Scientist: The target is a pyrin domain-containing protein from Triplophysa: MMSCVEELLENSLNDLLKDEWTRFLWHLKKHNFSASKLENANVLETVDMMIDQCKKDGAVELTLTILRKMNKNHQAELLEEKVKSSTQL

The starting nanobody, numbered sequentially along its chain: QVQLVESGGGSVQAGGSLRLSCAASGRALGALRMAWFRQAPGKERENVAVISLISGSTYYAESVKGRFTISRDNAKNTVYLQMNSLKPEDTAVYYCAALLEVRGPRPTEEDYDYWGQGTQVTVSS

Computed backbone of the complex, before any changes:
Amino acid sequence: MMSCVEELLENSLNDLLKDEWTRFLWHLKKHNFSASKLENANVLETVDMMIDQCKKDGAVELTLTILRKMNKNHQAELLEEKVKSSTQL
Amino acid sequence: QVQLVESGGGSVQAGGSLRLSCAASGRALGALRMAWFRQAPGKERENVAVISLISGSTYYAESVKGRFTISRDNAKNTVYLQMNSLKPEDTAVYYCAALLEVRGPRPTEEDYDYWGQGTQVTVSS
């Protein structure tokens, strides 16, 4: 079964602790996302916003960028591996 | 230190083909995207092709669609630009560039962190 990019991102971000999620959103605000829209969004809504603004490839790349800045390198590596295996035939 | 090295440029007659190579090393190995840009004399540098190193997705400038193909050899950490059906208008210095971090929803030329030295492509009539 191949997960779509939306599911891969949602699953990765749902693994963040509450304080880590808050820091992730803080980084998103630095990347020109609306603070008011982020304040009321759950993980899935946030993923939808990232894809709407960045397209699927950009949303993955932004998530990897932020996770690495947060020193969540193992989580970033896992997401990268899942995306590569689901998209590279 | 040099992170990207282009090769494969040269002179060719119109209708011909060339394959450019860009070998990545050092910090460029962590890139999220690689791209080819070109700059013709008296013109601004333009993006020609982009490849995501995560998904493998590709994007092309309209002027080269159907003629150019960007690809990657993961084992060699090398990105290629296959240029077919070359026209005199393709004459330019071609640059390889690597993007390590996304800084906004739509990456621009300024977001690319490493650049090669460029390789000359000359297409004669």

Colleague: Every structure and binding outcome here is computed rather than measured.

Scientist: In the first round, how would binding shift if the binder took on L53H and R103Q?

Colleague: It would likely weaken sharply. In the starting binder, L53 in CDR2 grazes target K84, and R103 in CDR3 has a backbone hydrogen bond to target H31. The variant has no reliable placement, so the cause is unclear.

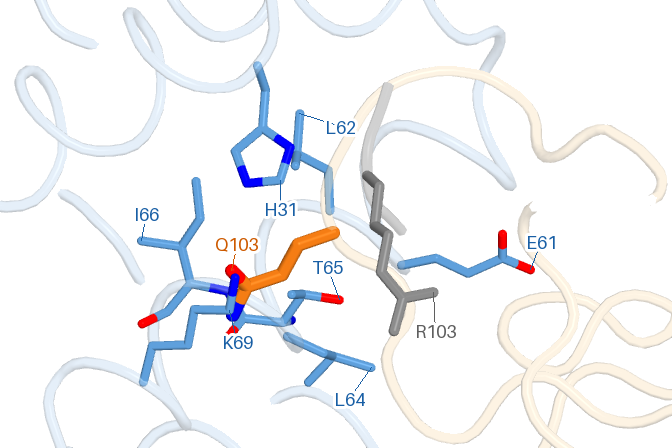
R103Q overlaid on the earlier pose near target H31 and T65, with the old side chain gray, the new orange and target residues blue. Each close-up shows one of several predicted models, with close polar atoms joined by dashes; some don't hold up in repeat predictions, and the text doesn't count them.

Scientist: Rate I54M, S55D and G104S as changes to the binder.

Colleague: Harmful, most likely. Binder M54 keeps I54's contacts with target L64 and E80, and S104, like the glycine, only brushes target H31. But binder S55 hydrogen-bonds to target D57, whereas D55 puts a negative charge beside it, which probably repels.

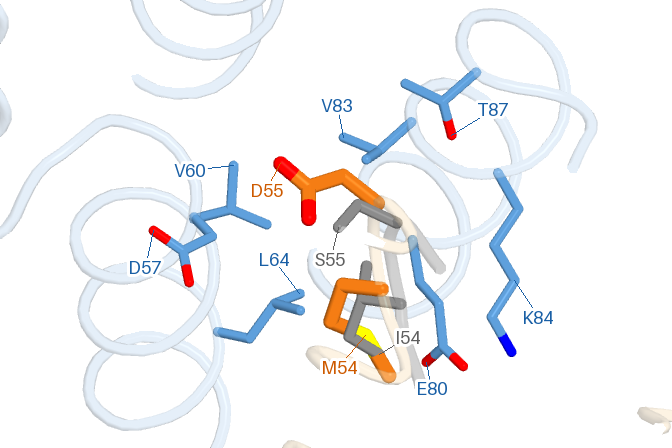
I54M and S55D near target D57, L64 and V83.

Scientist: Can the G30R, S52T, S55R variant out-bind the parent sequence, our best so far?

Colleague: Yes, by a wide predicted margin, and it becomes the parent sequence. Binder R55 forms a salt bridge with target D57 and lies against V5, K56 and V83. Binder T52 adds a hydrogen bond to D57, while R30 in CDR1 finds no lasting partner. Complementing that acid plausibly explains the gain.

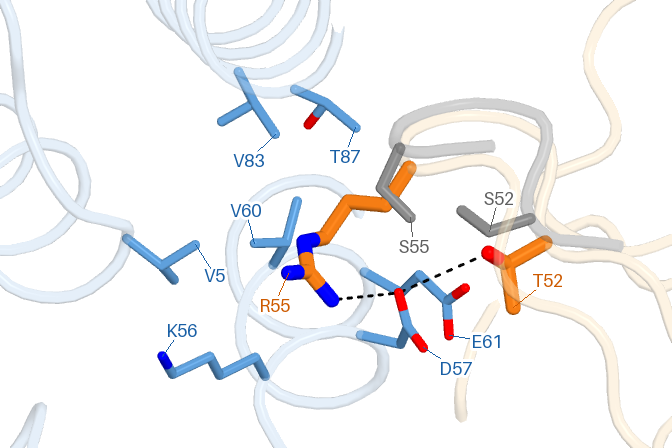
S55R and S52T near target V5, D57 and V83.

Scientist: How does V102A with R106Y fare?

Colleague: It is predicted to fare better, and both swaps carry forward. Binder A102 keeps valine's contacts with target E61 and L62 and its backbone bond to T65. Binder Y106 skims target K55, and P105 now rests against it. Removing a positive charge near that lysine may help.

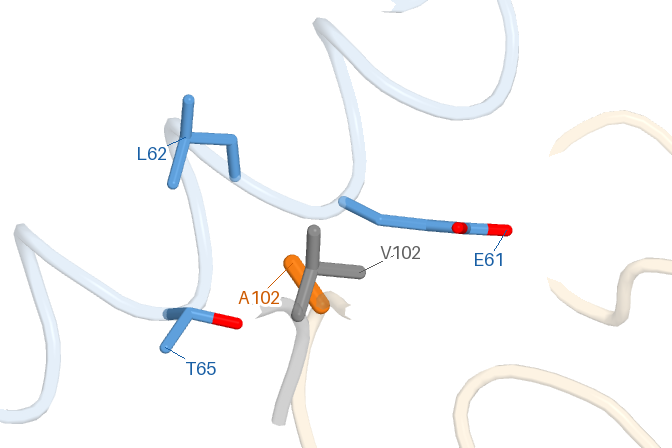
V102A near target E61, L62 and T65.

Scientist: Which binds more tightly, the parent sequence or I54W with P105Y?

Colleague: The parent sequence, by far, in the predictions. Binder I54 fits among target V60, L64, E80, V83 and K84, but tryptophan moves toward D57 and E61, perhaps too bulky for that spot. Binder Y105 also loses proline's close fit against target C54 and K55.

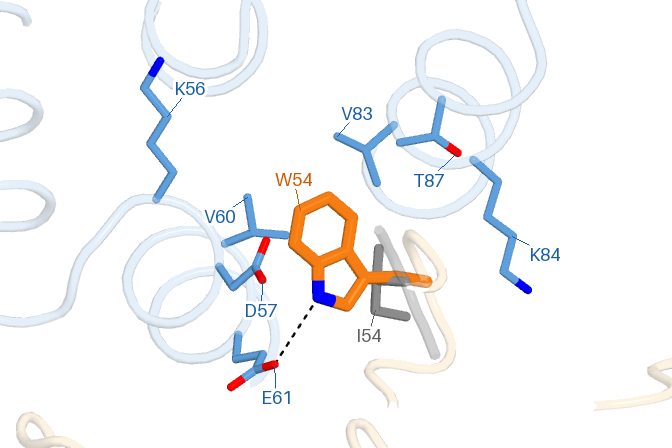
I54W near target V60, E61 and V83.

Scientist: What would L32Y, R33L and R55W do to binding?

Colleague: It would probably weaken greatly, and no dependable pose emerges. Binder L32 and R33 normally touch target E61. Removing both arginines forfeits the salt bridges to target E61 and D57, a likely cost.

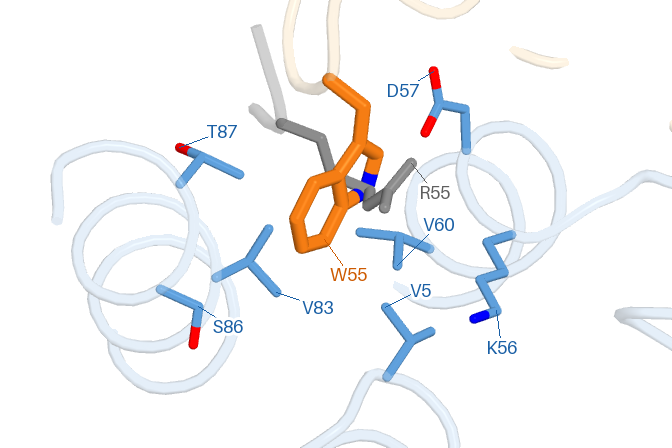
R55W near target V5, D57 and V83.

Scientist: How would you rate L32Y, L53K and I54V?

Colleague: Very harmful, most likely, with no trustworthy placement. Valine shortens the binder's contact point on target L64 and V83, and tyrosine adds bulk by target E61, but I can't separate the swaps' effects.

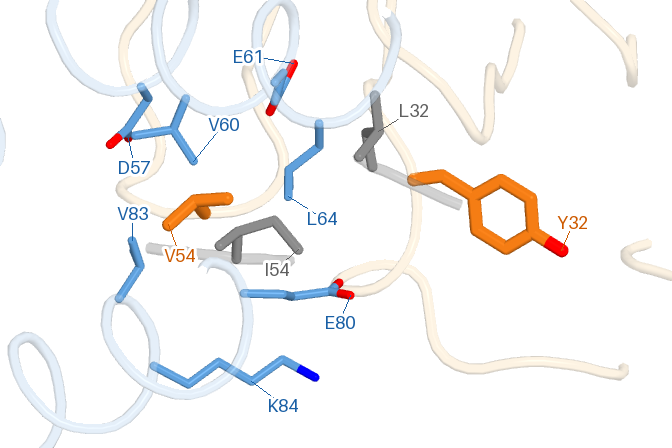
I54V and L32Y near target E61, L64 and V83.

Scientist: Can A102V, G104W and P105G beat the parent sequence?

Colleague: No, they are predicted to fall far short. Binder V102 keeps the backbone bond to target T65, and W104 reaches target H31, N32 and Q53. But G105 gives up proline's hold on target C54 and K55, and may loosen the loop.

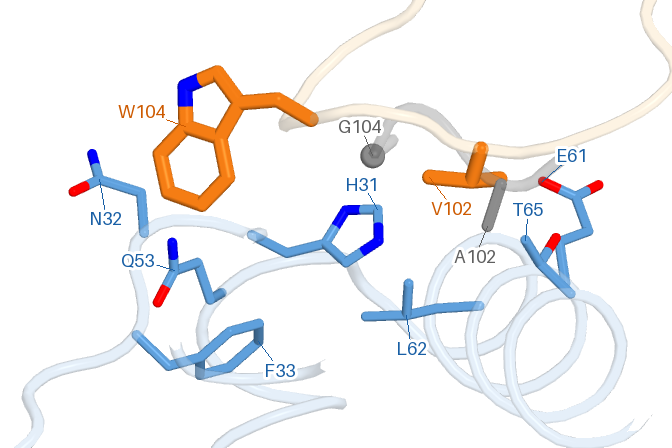
G104W and A102V near target H31, Q53 and T65, with the old binder overlaid on the new pose.

Scientist: Briefly, how does R33K with P105L fare?

Colleague: Much worse, as modelled. The swaps alter the binder's partners for target E61 and C54, but without a credible pose, the contacts offer no explanation.

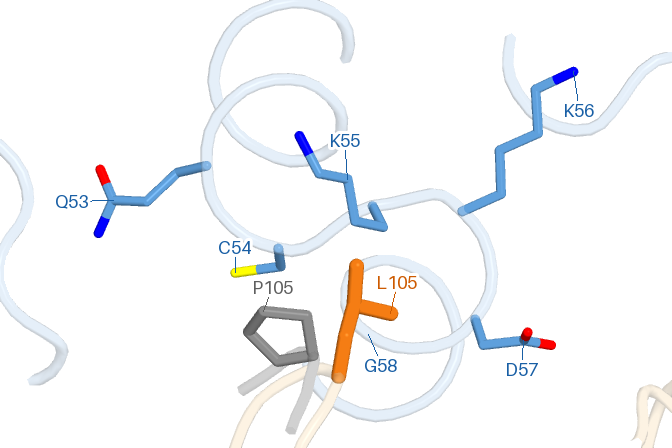
P105L overlaid on the earlier pose near target C54 and K55.

Scientist: Compare the L53V, R55L, A102V variant with the parent sequence. Which binds more tightly?

Colleague: The parent sequence is expected to. Binder positions 53 and 102 keep their contacts. L55 still touches target D57 and V83, but leucine cannot form a salt bridge, which probably matters.

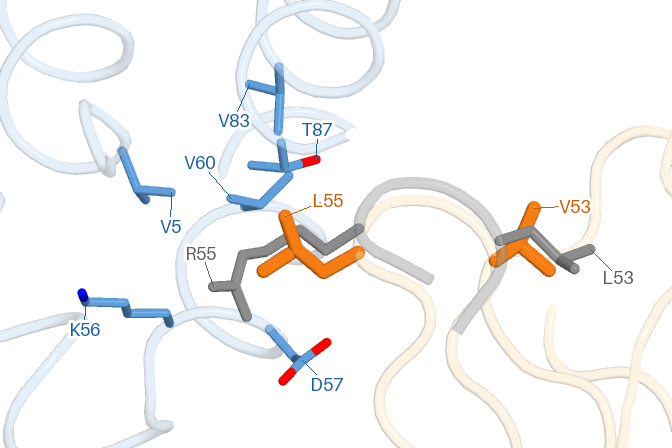
R55L and L53V near target D57 and V83.

Scientist: How would binding shift with R33K and P105F?

Colleague: It would likely drop steeply. Binder K33 preserves the salt bridge to target E61, but F105 leaves target C54 and K55. The pose shifts, and binder Y59 loses its hydrogen bond to target D57. Losing proline may be the larger problem.

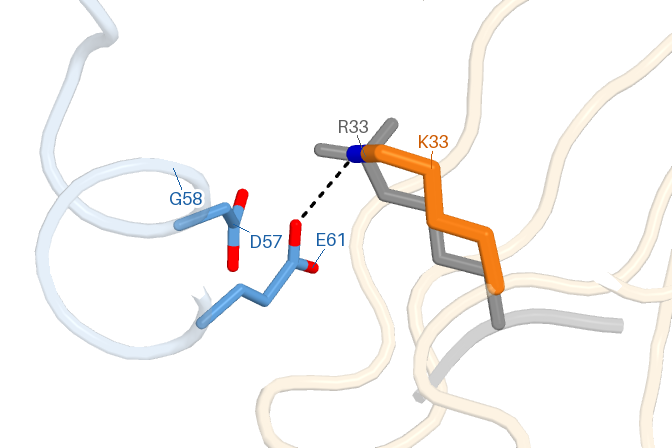
R33K near target D57, G58 and E61.

Scientist: Rate S57G, Y59F and G104Y.

Colleague: Probably harmful. Binder G57 still bonds to target D57 through its backbone, but F59 lacks the hydroxyl to do so. Binder Y104 gains contacts around target H31 and Q53, while P105 loses its own. A large neighbor may displace the proline.

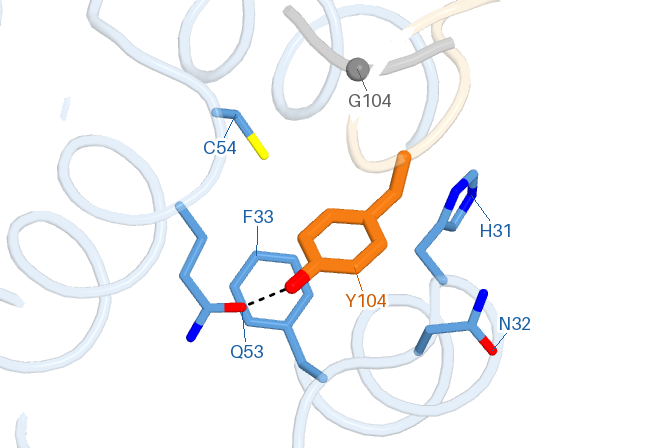
G104Y near target H31, F33 and Q53.

Scientist: Can L32A with A102V out-bind the parent sequence?

Colleague: No, the prediction puts it far behind. Binder V102 holds its bond to target T65, but A32 hardly reaches target E61, and binder I54 loses target L64. Alanine may be too small to support this edge of the interface.

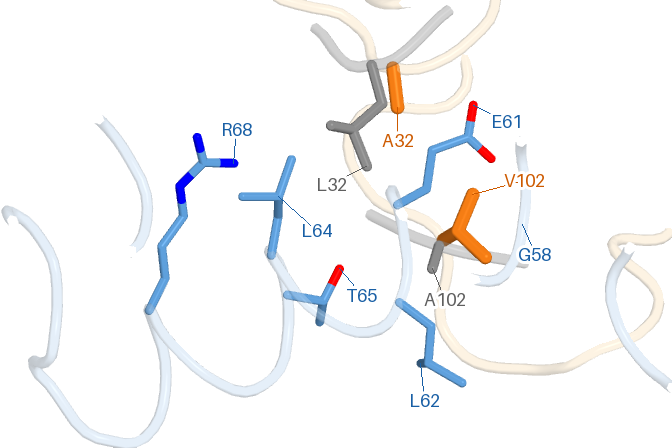
A102V and L32A near target E61, L64 and T65.

Scientist: How do R55L, A102V and G104P fare together?

Colleague: Worse, in the prediction. The binder keeps its bond to target T65 but again loses the salt bridge to D57. Binder P104 settles against target H31, C54 and L62, while P105 loses contact. Either loss could contribute.

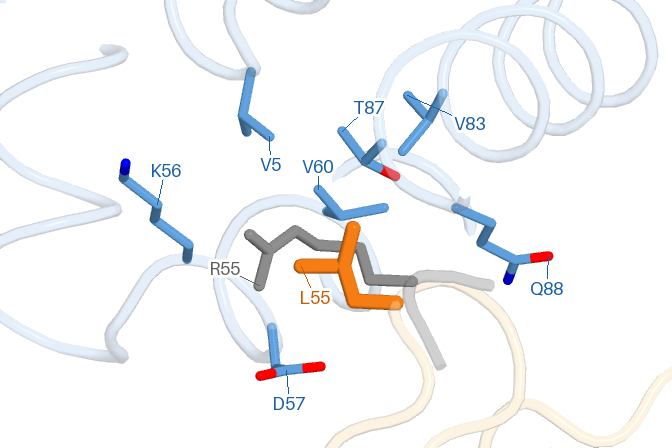
R55L near target K56, D57 and T87.

Scientist: Which is tighter, the parent sequence or R55K, A102K and Y106H?

Colleague: The parent sequence, by a large computed margin. The variant has no convincing pose. Lysine at binder position 102 brings a long, charged chain to where alanine sits against target L62, though any of the swaps could be responsible.

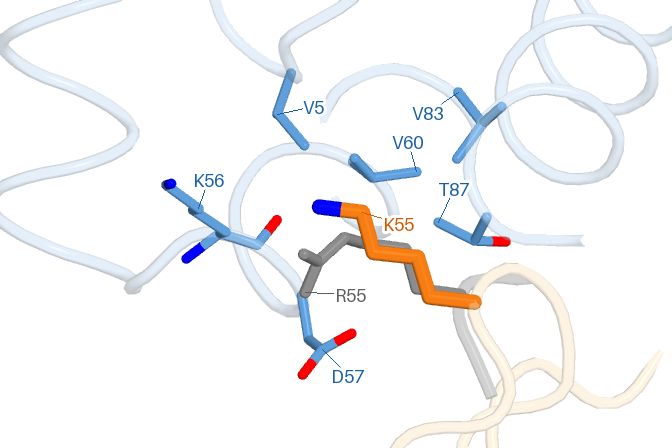
R55K overlaid on the earlier pose near target V5, D57 and V83.

Scientist: What happens to binding with R55S and A102V?

Colleague: It would probably weaken a great deal. Binder V102 keeps its backbone bond. S55 hydrogen-bonds to target D57, but lacks arginine's charge and its reach to V5 and V83, a plausible cause. Binder R30 also ends up near the like-charged target R68.

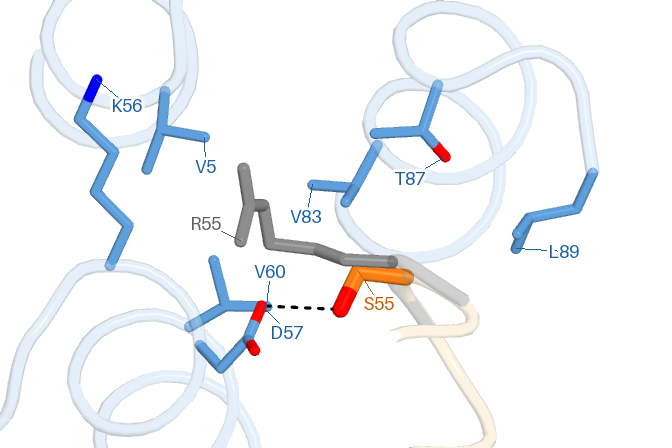
R55S near target V5, D57 and V83.

Scientist: Your rating for L32W, Y59F and G104L?

Colleague: Strongly harmful, most likely, and the placement is uncertain. The binder loses a hydroxyl that bonds to target D57 and gains bulk where L32 and G104 sit near target E61, so crowding is possible.

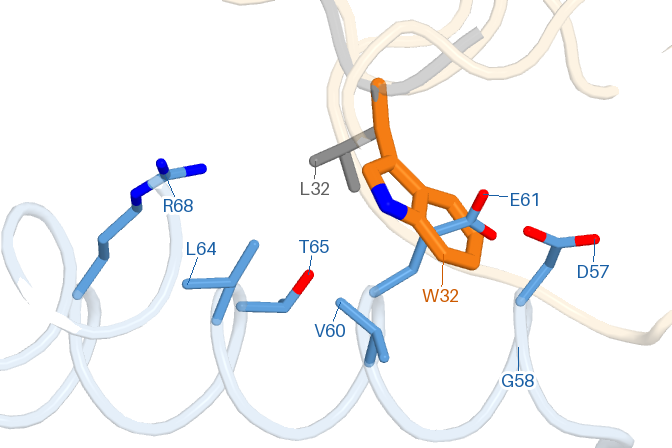
L32W overlaid on the earlier pose near target E61, L64 and R68.

Scientist: Can L53V, A102V and R103Y out-bind the parent sequence?

Colleague: Yes, they are predicted to, and this becomes the parent sequence. Binder V53 still grazes target K84, and V102 keeps its bond to T65. Where R103 has no stable partner, Y103 lies against target H31 and T65. The other two swaps also appear in the weaker R55L variant, so I suspect the ring helps, though it isn't tested alone.

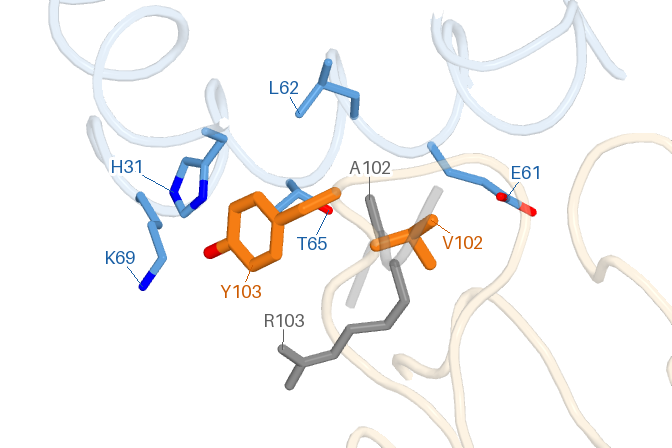
A102V and R103Y near target H31, E61 and T65.

Scientist: How does L32F with R55K fare?

Colleague: Far worse, as predicted, with no reliable pose. Phenylalanine may not fit where binder L32 meets target E61 and L64. Lysine keeps R55's charge, but may not reproduce its fit against target D57.

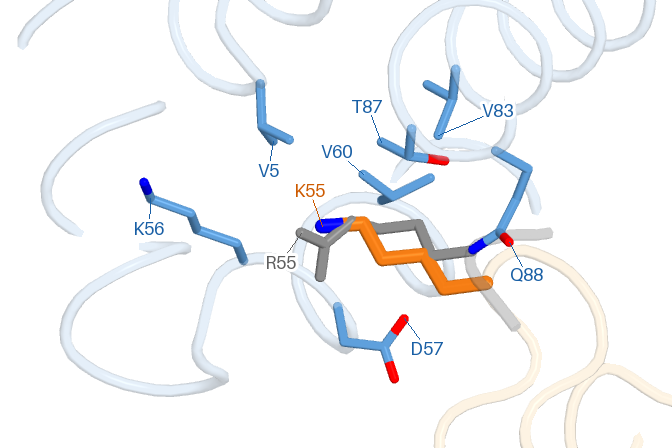
R55K near target V5, D57 and V83.

Scientist: Which design comes out best overall?

Colleague: The one from round 18, with a confident predicted interface and far stronger predicted binding than the start. It carries G30R, S52T, L53V, S55R, R103Y and R106Y: QVQLVESGGGSVQAGGSLRLSCAASGRALRALRMAWFRQAPGKERENVAVITVIRGSTYYAESVKGRFTISRDNAKNTVYLQMNSLKPEDTAVYYCAALLEVYGPYPTEEDYDYWGQGTQVTVSS

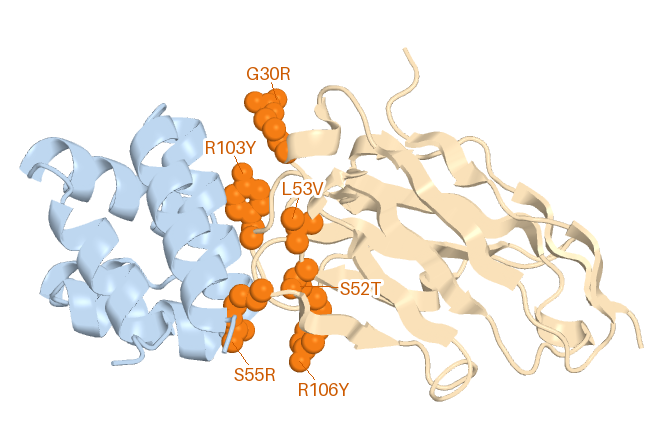
The whole final complex, with the target pale blue, the binder pale orange and side chains that differ from the start as orange spheres.

Scientist: So what does this target want from a binder?

Colleague: The predictions favor pairing its helical acids with arginines: binder R55 with target D57, and R33 with E61. Binder S57 and Y59 add hydrogen bonds to D57. They also favor medium-sized aliphatic residues at binder positions 32 and 54, against target L64.

In CDR3, they favor binder E101 opposite target K69, alanine or valine at 102 by target T65, and glycine at 104 followed by proline against target C54. Tyrosines at 103 and 106 meet target H31 and K55.

They disfavor an acid beside target D57, replacing binder R55 or P105, and aromatic rings at binder positions 32, 54 or 104. Because the swaps come in groups, each single-position preference remains an inference.